Biochemist: A leucine on our target, a bacterial PIN domain protein, sits cupped in the nonpolar side chains of an 88-residue minibinder.

The target is MDLIEKYIENAEQKAVSKKTKIYLDNCCFNRPFDDQTQLKIHLETQAKLYVQEQILKGEFDFVWSYILEYENMQNPFEIRKNSIILWKEIAIETVVESENILLFAEALKTKGIKTKDALHISCAVAAKCDYYLTTDKKLLNKDIAEIDVISPIELLTRLEVE

The starting binder is MSEAYERFLEELRRVSGGEPDPLAAFRRVVVEYFAEQGIDVEVDRDAMEAKARRLAEKYSSGLAILKLFVAIVRDYRAGKQTAIRRRR

This is the structural model for those sequences.
């Protein structure tokens, strides 16, 4: 195998196999620990778990970030912290802090988006994610031109699911 | 009657807080989902049940419940209104 053939093959593979790239905010990323006796909450949880399963199967590209890492390190529940950090290893990239991320987050804050959420969304935009997934209704109601902010349930309704 | 559908109803009842009519509870959740988007719909119970029976044969109960919800929403948006129709 020569170097030129390898390069061409890799470029063709990238062009043909583009996967949906997603960013999970913390509320969509965490596993549920509450008793699921309300149907609406149960459906939201099952949609989150289904999306996580598709990421593990390689059906979606997943992005990690310095904000996700920071928030996970603040997690007081050691089992949850340790299970979440393993996801960093399967991410296709880790977004690092940059001036552009901070500036865009400030612009988002002018729309009434809280600092934490603005940083997460800015990371997702910087990574060129197709979707930012959240269950926070206040965030789902915001109109953000740079990225689709949707729920895990909404993602499943947009994708062809067997 | 299919054992798969009976398991589906049992699971749906469980996750609906023991609701005696779990299909009615499911219908309400669908209506609420569309209402949050400003869309007033009604759900044909018989059409929904038929779809639920097919999904229960193909998937585990928990997954079938999720896929039923997703399928109903997708069918509506695609103009396939076998279970859902917009009210006035």
């Amino acid at each position: 195998m020569d170097l030129i053939e390898k390069y061409i093959e890799n470029a063709e593979q990238k062009a043909v196999s583009k996967k949906t790239k997603i960013y999970l905010d913390n509320c969509c990323f965490n596993r549920p620990f509450d008793d699921q006796t309300q149907l609406k909450i149960h459906l939201e949880t099952q949609a989150k778990l289904y999306v996580q399963e598709q990421i593990l199967k390689g059906e979606f590209d997943f992005v990690w970030s310095y904000i996700l890492e920071y928030e996970n390190m603040q997690n007081p529940f050691e089992i949850r912290k340790n299970s979440i950090i393993l996801w960093k290893e399967i991410a296709i990239e880790t977004v690092v802090e940059s001036e552009n991320i901070l500036l865009f987050a400030e612009a988002l804050k002018t729309k009434g988006i809280k600092t934490k959420d603005a940083l997460h969304i800015s990371c997702a935009v910087a990574a060129k994610c197709d979707y930012y997934l959240t269950t926070d209704k206040k965030l789902l109601n915001k109109d953000i031109a740079e990225i689709d902010v949707i729920s895990p349930i909404e993602l499943l309704t947009r994708l062809e699911v067997e | 009657m299919s054992e798969a559908y009976e398991r589906f109803l049992e699971e749906l009842r469980r996750v609906s807080g023991g609701e005696p009519d779990p299909l009615a509870a499911f219908r309400r959740v669908v209506v609420e989902y569309f209402a949050e988007q400003g869309i007033d719909v009604e759900v044909d119970r018989d059409a929904m049940e038929a779809k639920a029976r097919r999904l229960a044969e193909k998937y585990s109960s928990g997954l079938a419940i999720l896929k039923l919800f997703v399928a109903i929403v997708r069918d509506y948006r695609a103009g396939k209104q076998t279970a859902i129709r917009r009210r006035r």

How do they meet?

Structural biologist: All structures and outcomes here are computed, with no experimental check. That leucine is Leu39, held by binder Leu12, Phe26 and Val29. The binder's fourth helix lies across a patch that includes target Leu43, Tyr50, Ile153 and Thr157.

Biochemist: Do the binder swaps Arg14His and Arg74Gln give better affinity?

Structural biologist: No, predicted affinity is about equal. Position 14, in the first helix, only grazes target Thr37 either way. In the fourth helix, Gln74 keeps arginine's hydrogen bonds to the target backbone at Thr157 and Leu159 and adds Leu156, so the charge seems dispensable. The start remains our working design.

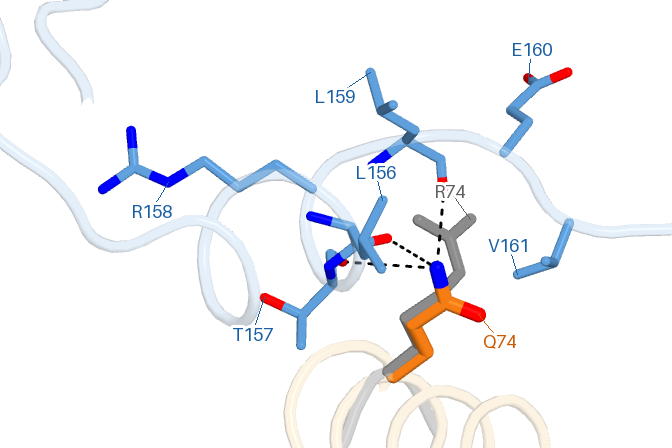
Arg74Gln near target Leu156, Thr157 and Leu159, with the old side chain gray, the new one orange and target residues blue. Dashes in these pictures mark polar contacts in a single prediction; the discussion ignores those that don't recur across predictions.

Biochemist: Would you expect Leu12Tyr, Leu66Lys and Phe69Met to destabilise the complex?

Structural biologist: Yes, severely, in the prediction. Originally Leu12 rests on target Leu39, Phe69 on Leu43 and Ile153, and Leu66 among Gln46, Ala47, Tyr50 and Leu156. This design cannot be placed reliably. I suspect the cost of burying lysine's charge, though that swap isn't isolated.

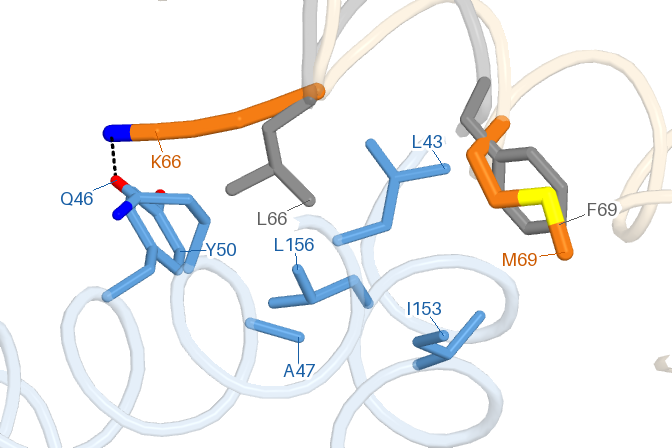
Leu66Lys and Phe69Met with target Leu43, Tyr50, Ile153 and Leu156.

Biochemist: How does Ser16Asp with Arg74Lys fare?

Structural biologist: It is predicted to fare worse. Asp16, in the first helix, presses on target Leu39, which serine only brushed, and neighbouring binder Val15 loses its backbone hydrogen bond to that leucine. Lys74 still bonds to the target backbone at Leu159, but no longer at Thr157. Either loss could matter.

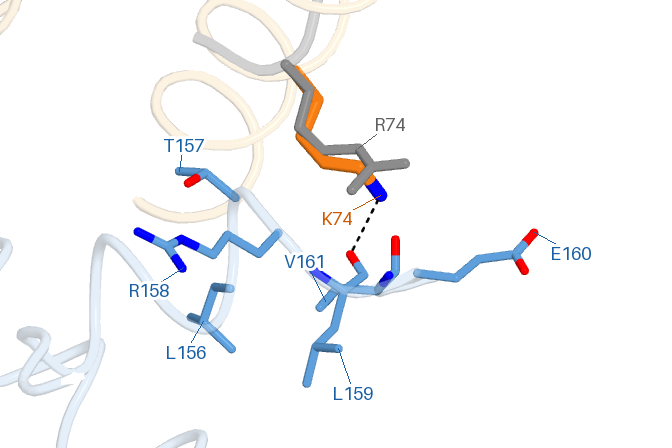
Arg74Lys beside target Thr157 and Leu159.

Biochemist: Is binding improved with Arg14His, Tyr59His and Val73Gln?

Structural biologist: No, modelled binding is on a par. Position 14 and loop position 59 remain peripheral, and Gln73 leans on target Thr157 as valine did. Binder Tyr33 and Arg77 lose hydrogen bonds to target Glu154 and Thr157, at no evident net cost. We keep the start.

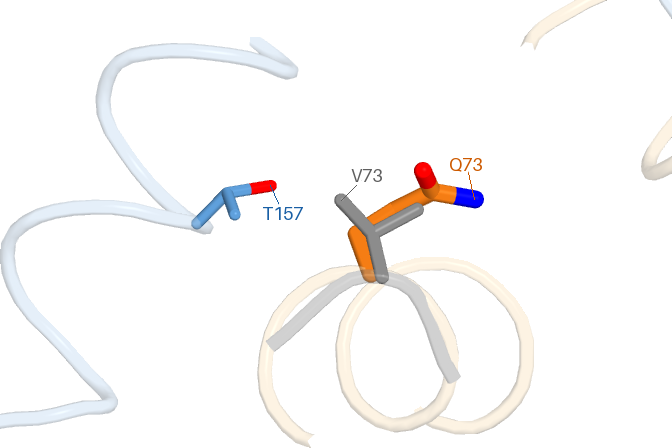
Val73Gln beside target Thr157.

Biochemist: Is a design with Leu63Ile, Ile65His and Phe69Met likely to gain or lose affinity?

Structural biologist: It is predicted to gain, and becomes the working design. All three lie in the fourth helix. Ile65 hardly reached the target, whereas His65 packs against target His42 and hydrogen-bonds to it. Ile63 gives up target Tyr50 and Met69 only skims Leu43 and Ile153, but binder Phe26 now reaches Leu43, and Val15 adds a backbone bond to target Gln38. The histidine pairing is an attractive explanation, though the credit belongs to the set.

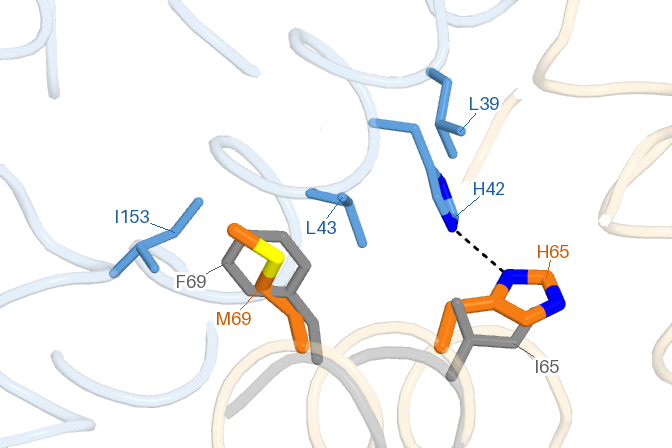
Phe69Met and Ile65His with target Leu39, His42, Leu43 and Ile153.

Biochemist: Which direction does binding move with Leu55Phe, Leu66Ile and Lys67Pro?

Structural biologist: Sharply downward in the prediction, with no dependable placement. Leu55, in the third helix, had no lasting target contact, and Lys67 merely brushed target Tyr50. Proline probably disrupts the fourth helix beside the well-packed position 66, where isoleucine's branching may also fit poorly.

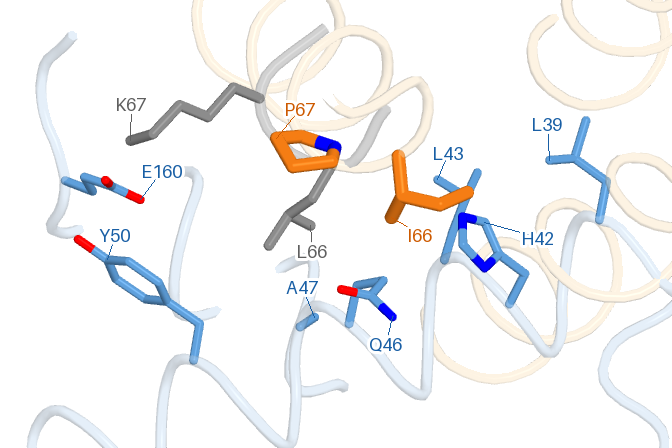
Leu66Ile and Lys67Pro laid onto the earlier design's pose, near target Gln46, Ala47 and Tyr50.

Biochemist: Do Ala71Met and Arg74Pro give better affinity than the working design has?

Structural biologist: No, far poorer predicted affinity. Position 71 stays clear of the target. Pro74 cannot donate arginine's hydrogen bond to the backbone of target Thr157, and may distort its own helix. Binder Leu12 also slips off target Leu39.

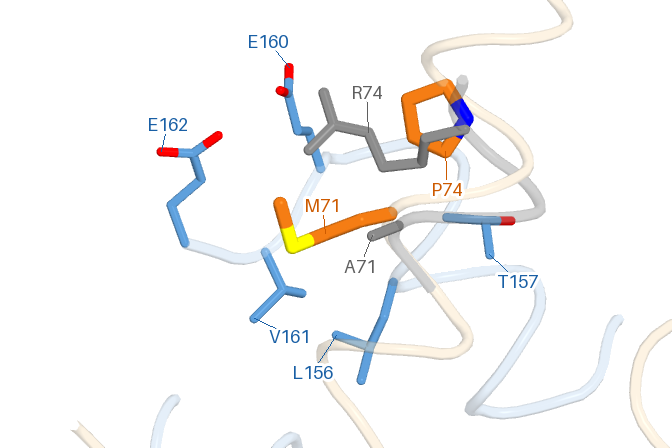
Arg74Pro and Ala71Met near target Thr157 and Glu160.

Biochemist: Would Phe26Val, Ile63Val and His65Gln destabilise the complex?

Structural biologist: Yes, it is expected to be less stable. In the second helix, Phe26 spanned target Leu39 and Leu43, while the smaller valine scarcely reaches Leu39. Gln65 keeps the hydrogen bond to target His42 but loses the ring's packing, and Val63 loses a faint touch on Gln46. Thinner packing seems the likely cause.

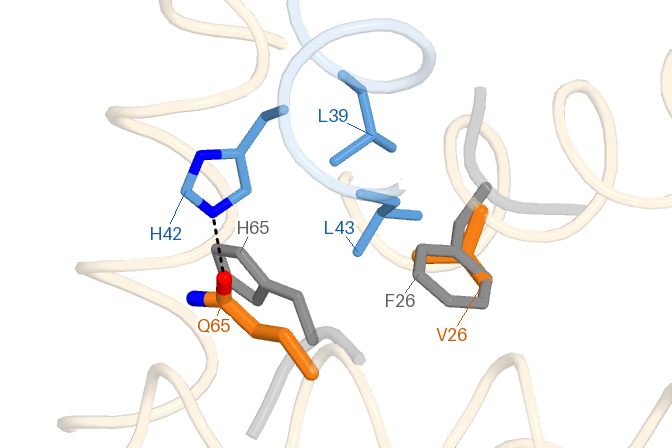
His65Gln and Phe26Val with target Leu39, His42 and Leu43.

Biochemist: How does the design with Glu36Leu, Leu55Val and Lys67Glu fare?

Structural biologist: About equally, by prediction, so it isn't carried forward. Leu36, in the second helix, gives up glutamate's salt bridge to target Lys40, and neither Val55 nor Glu67 holds a target contact. That bridge apparently adds little, as is common where water competes for the charges.

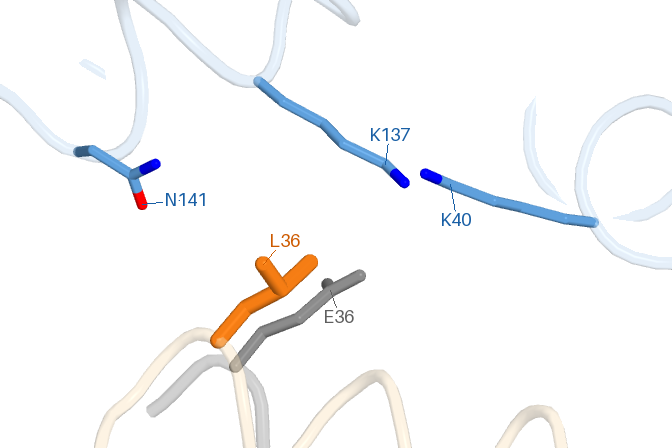
Glu36Leu with target Lys40, Lys137 and Asn141.

Biochemist: Does the Val15Arg and Arg74Gln version have improved binding?

Structural biologist: Yes, computed binding improves, and this becomes the working design. Arg15 keeps valine's backbone bond to target Leu39 and its packing on His42. It loses the Gln38 bond, but its longer side chain reaches target Gln36. Gln74 bonds to the target backbone at Leu156 as well as Thr157. That swap was in an earlier neutral design, which hints at Arg15, but the background differed.

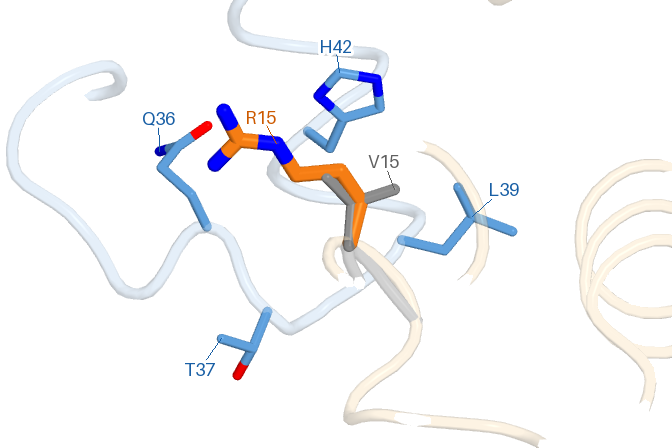
Val15Arg with target Gln36, Thr37, Leu39 and His42.

Biochemist: Should Arg14Ala, Ala25Gly and Phe26His gain or lose affinity?

Structural biologist: The prediction is a heavy loss, with no trustworthy pose. Arg14 and Ala25 had only glancing contacts. Histidine at 26 is probably too polar for target Leu39 and Leu43, and glycine next door may loosen the second helix.

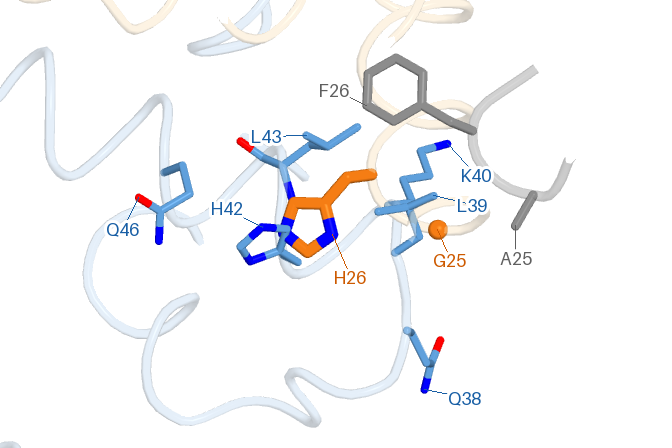
Phe26His and Ala25Gly laid onto the earlier design's pose, near target Leu39 and Leu43.

Biochemist: Which way does binding move with Arg15Ser, Phe26Val and Glu32Tyr?

Structural biologist: Steeply downward, as modelled. Ser15 hydrogen-bonds to target His42 but no longer covers Gln36. Val26 keeps target Leu39 and loses Leu43, while Tyr32 lacks even glutamate's light touch on Lys40. Binder Leu12 and Tyr33 also come off target Leu39 and Ile153, suggesting a broader loosening.

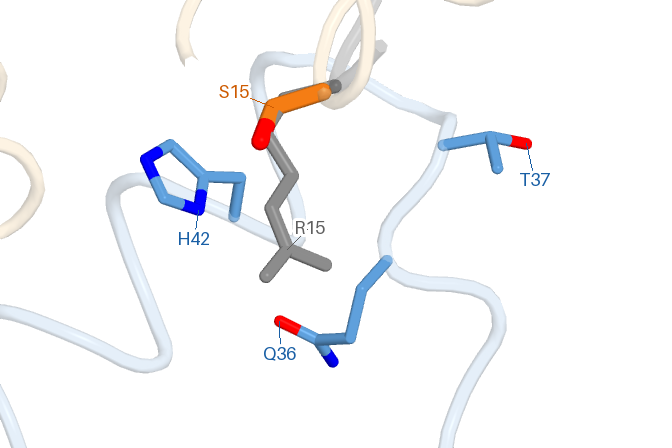
Arg15Ser with target Gln36, Thr37 and His42.

Biochemist: Do Leu12Ile and Leu66Phe give better affinity?

Structural biologist: No, predicted affinity is poorer. Both new side chains keep the old partners, so their own contacts don't explain it. Elsewhere, binder Arg15 rearranges, and Gly17 and Gln74 lose bonds to the target backbone at Thr37 and Leu156. Perhaps the altered shapes shift how the binder sits.

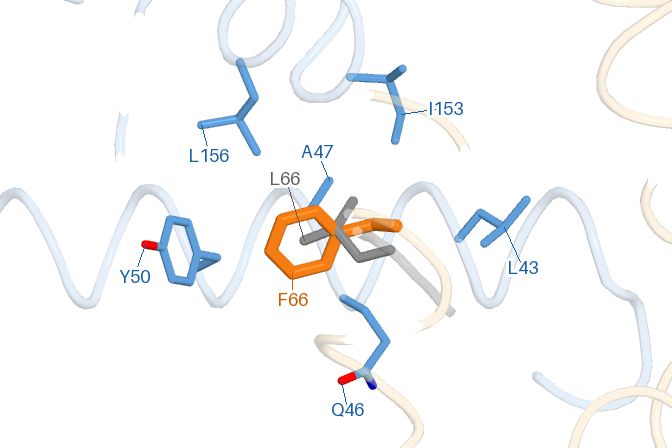
Leu66Phe among target Gln46, Ala47, Tyr50 and Leu156.

Biochemist: Would you expect Arg14Ile and Arg15Tyr to destabilise the complex?

Structural biologist: No, predicted stability stays about the same, and the working design stands. Position 14 remains marginal. Tyr15 reproduces arginine's packing on target Gln36 and His42 and its backbone bond to Leu39, so reach seems to count more than charge here.

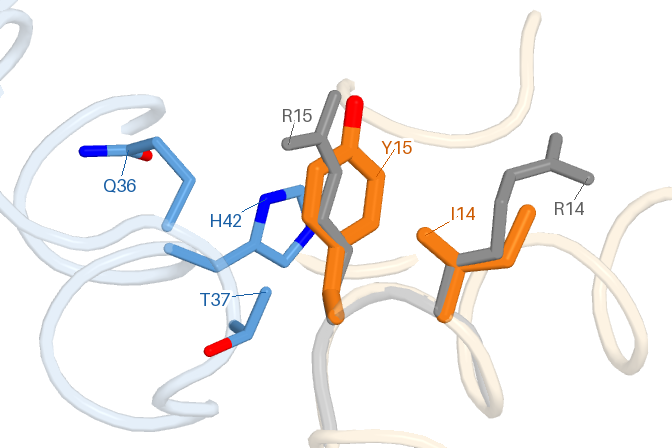
Arg15Tyr and Arg14Ile with target Gln36, Thr37 and His42.

Biochemist: How do Phe26Leu, Lys67Glu and Met69Asp fare?

Structural biologist: Far worse in the prediction, and the binder finds no convincing position. Glu67 was tolerated in an earlier combination, so suspicion falls on the others. Asp69 would put a charge by target Leu43 and Ile153, which methionine lightly touched, and Leu26 removes the ring that bridged Leu39 and Leu43.

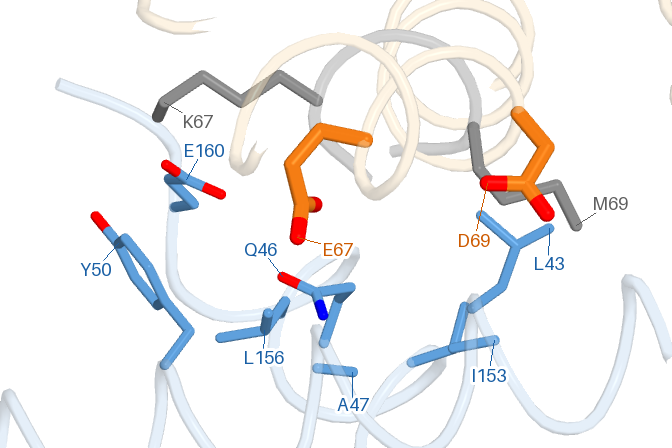
Lys67Glu and Met69Asp laid onto the earlier design's pose, near target Leu43, Tyr50 and Ile153.

Biochemist: Is binding improved with Glu32Arg, Lys67Met and Gln74Tyr?

Structural biologist: No, modelled binding declines greatly. Tyr74 rests on target Thr157 without glutamine's bonds to the backbone, and binder Arg77 loses its hydrogen bond to that threonine. Arg32 brings a positive charge close to target Lys137. Together these plausibly outweigh Met67's new packing on target Tyr50.

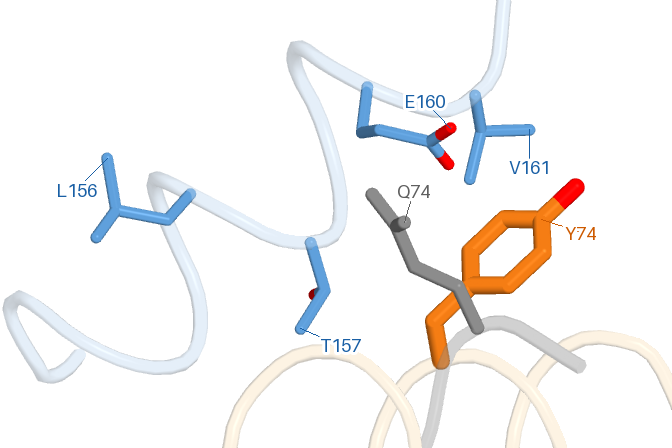
Gln74Tyr beside target Leu156 and Thr157.

Biochemist: Which design comes out best overall?

Structural biologist: The one carrying Val15Arg, Leu63Ile, Ile65His, Phe69Met and Arg74Gln. It is predicted to bind far better than the start, with a confidently modelled interface.

Its sequence is MSEAYERFLEELRRRSGGEPDPLAAFRRVVVEYFAEQGIDVEVDRDAMEAKARRLAEKYSSGIAHLKLMVAIVQDYRAGKQTAIRRRR

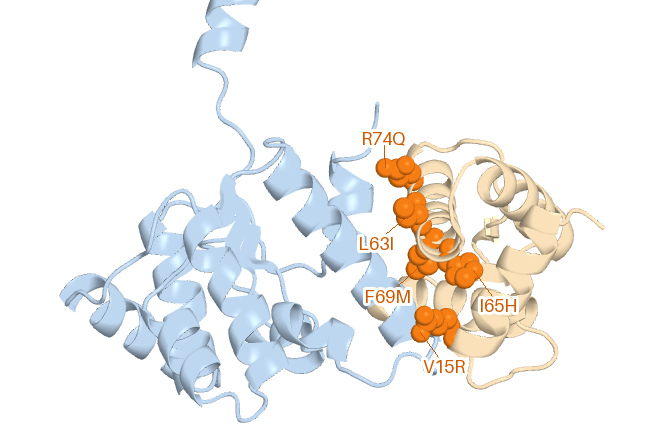
The final complex, with the target pale blue, the binder pale orange and side chains that differ from the start as orange spheres.

Biochemist: So what does this target want from a binder?

Structural biologist: The predictions favor a nonpolar centre edged with hydrogen bonds. Binder Leu12, Phe26 and Val29 enclose target Leu39, with the phenylalanine also covering Leu43, and binder Leu66 fits against target Ala47, Tyr50 and Leu156. Binder Tyr33, Val70, Val73 and Arg77 line the target helix from Ile153 to Thr157. At the edges, the favored choices are a large side chain at 15, arginine or tyrosine, reaching target Gln36; histidine at 65 against target His42; and a donor such as glutamine at 74 for the backbone around target Thr157.

The swaps came in groups, so individual blame is inferred. Still, the predictions argue against charge at 66 or 69, smaller or polar residues at 26, proline in the fourth helix, positive charge near target Lys137, and anything at 74 that gives up those backbone hydrogen bonds.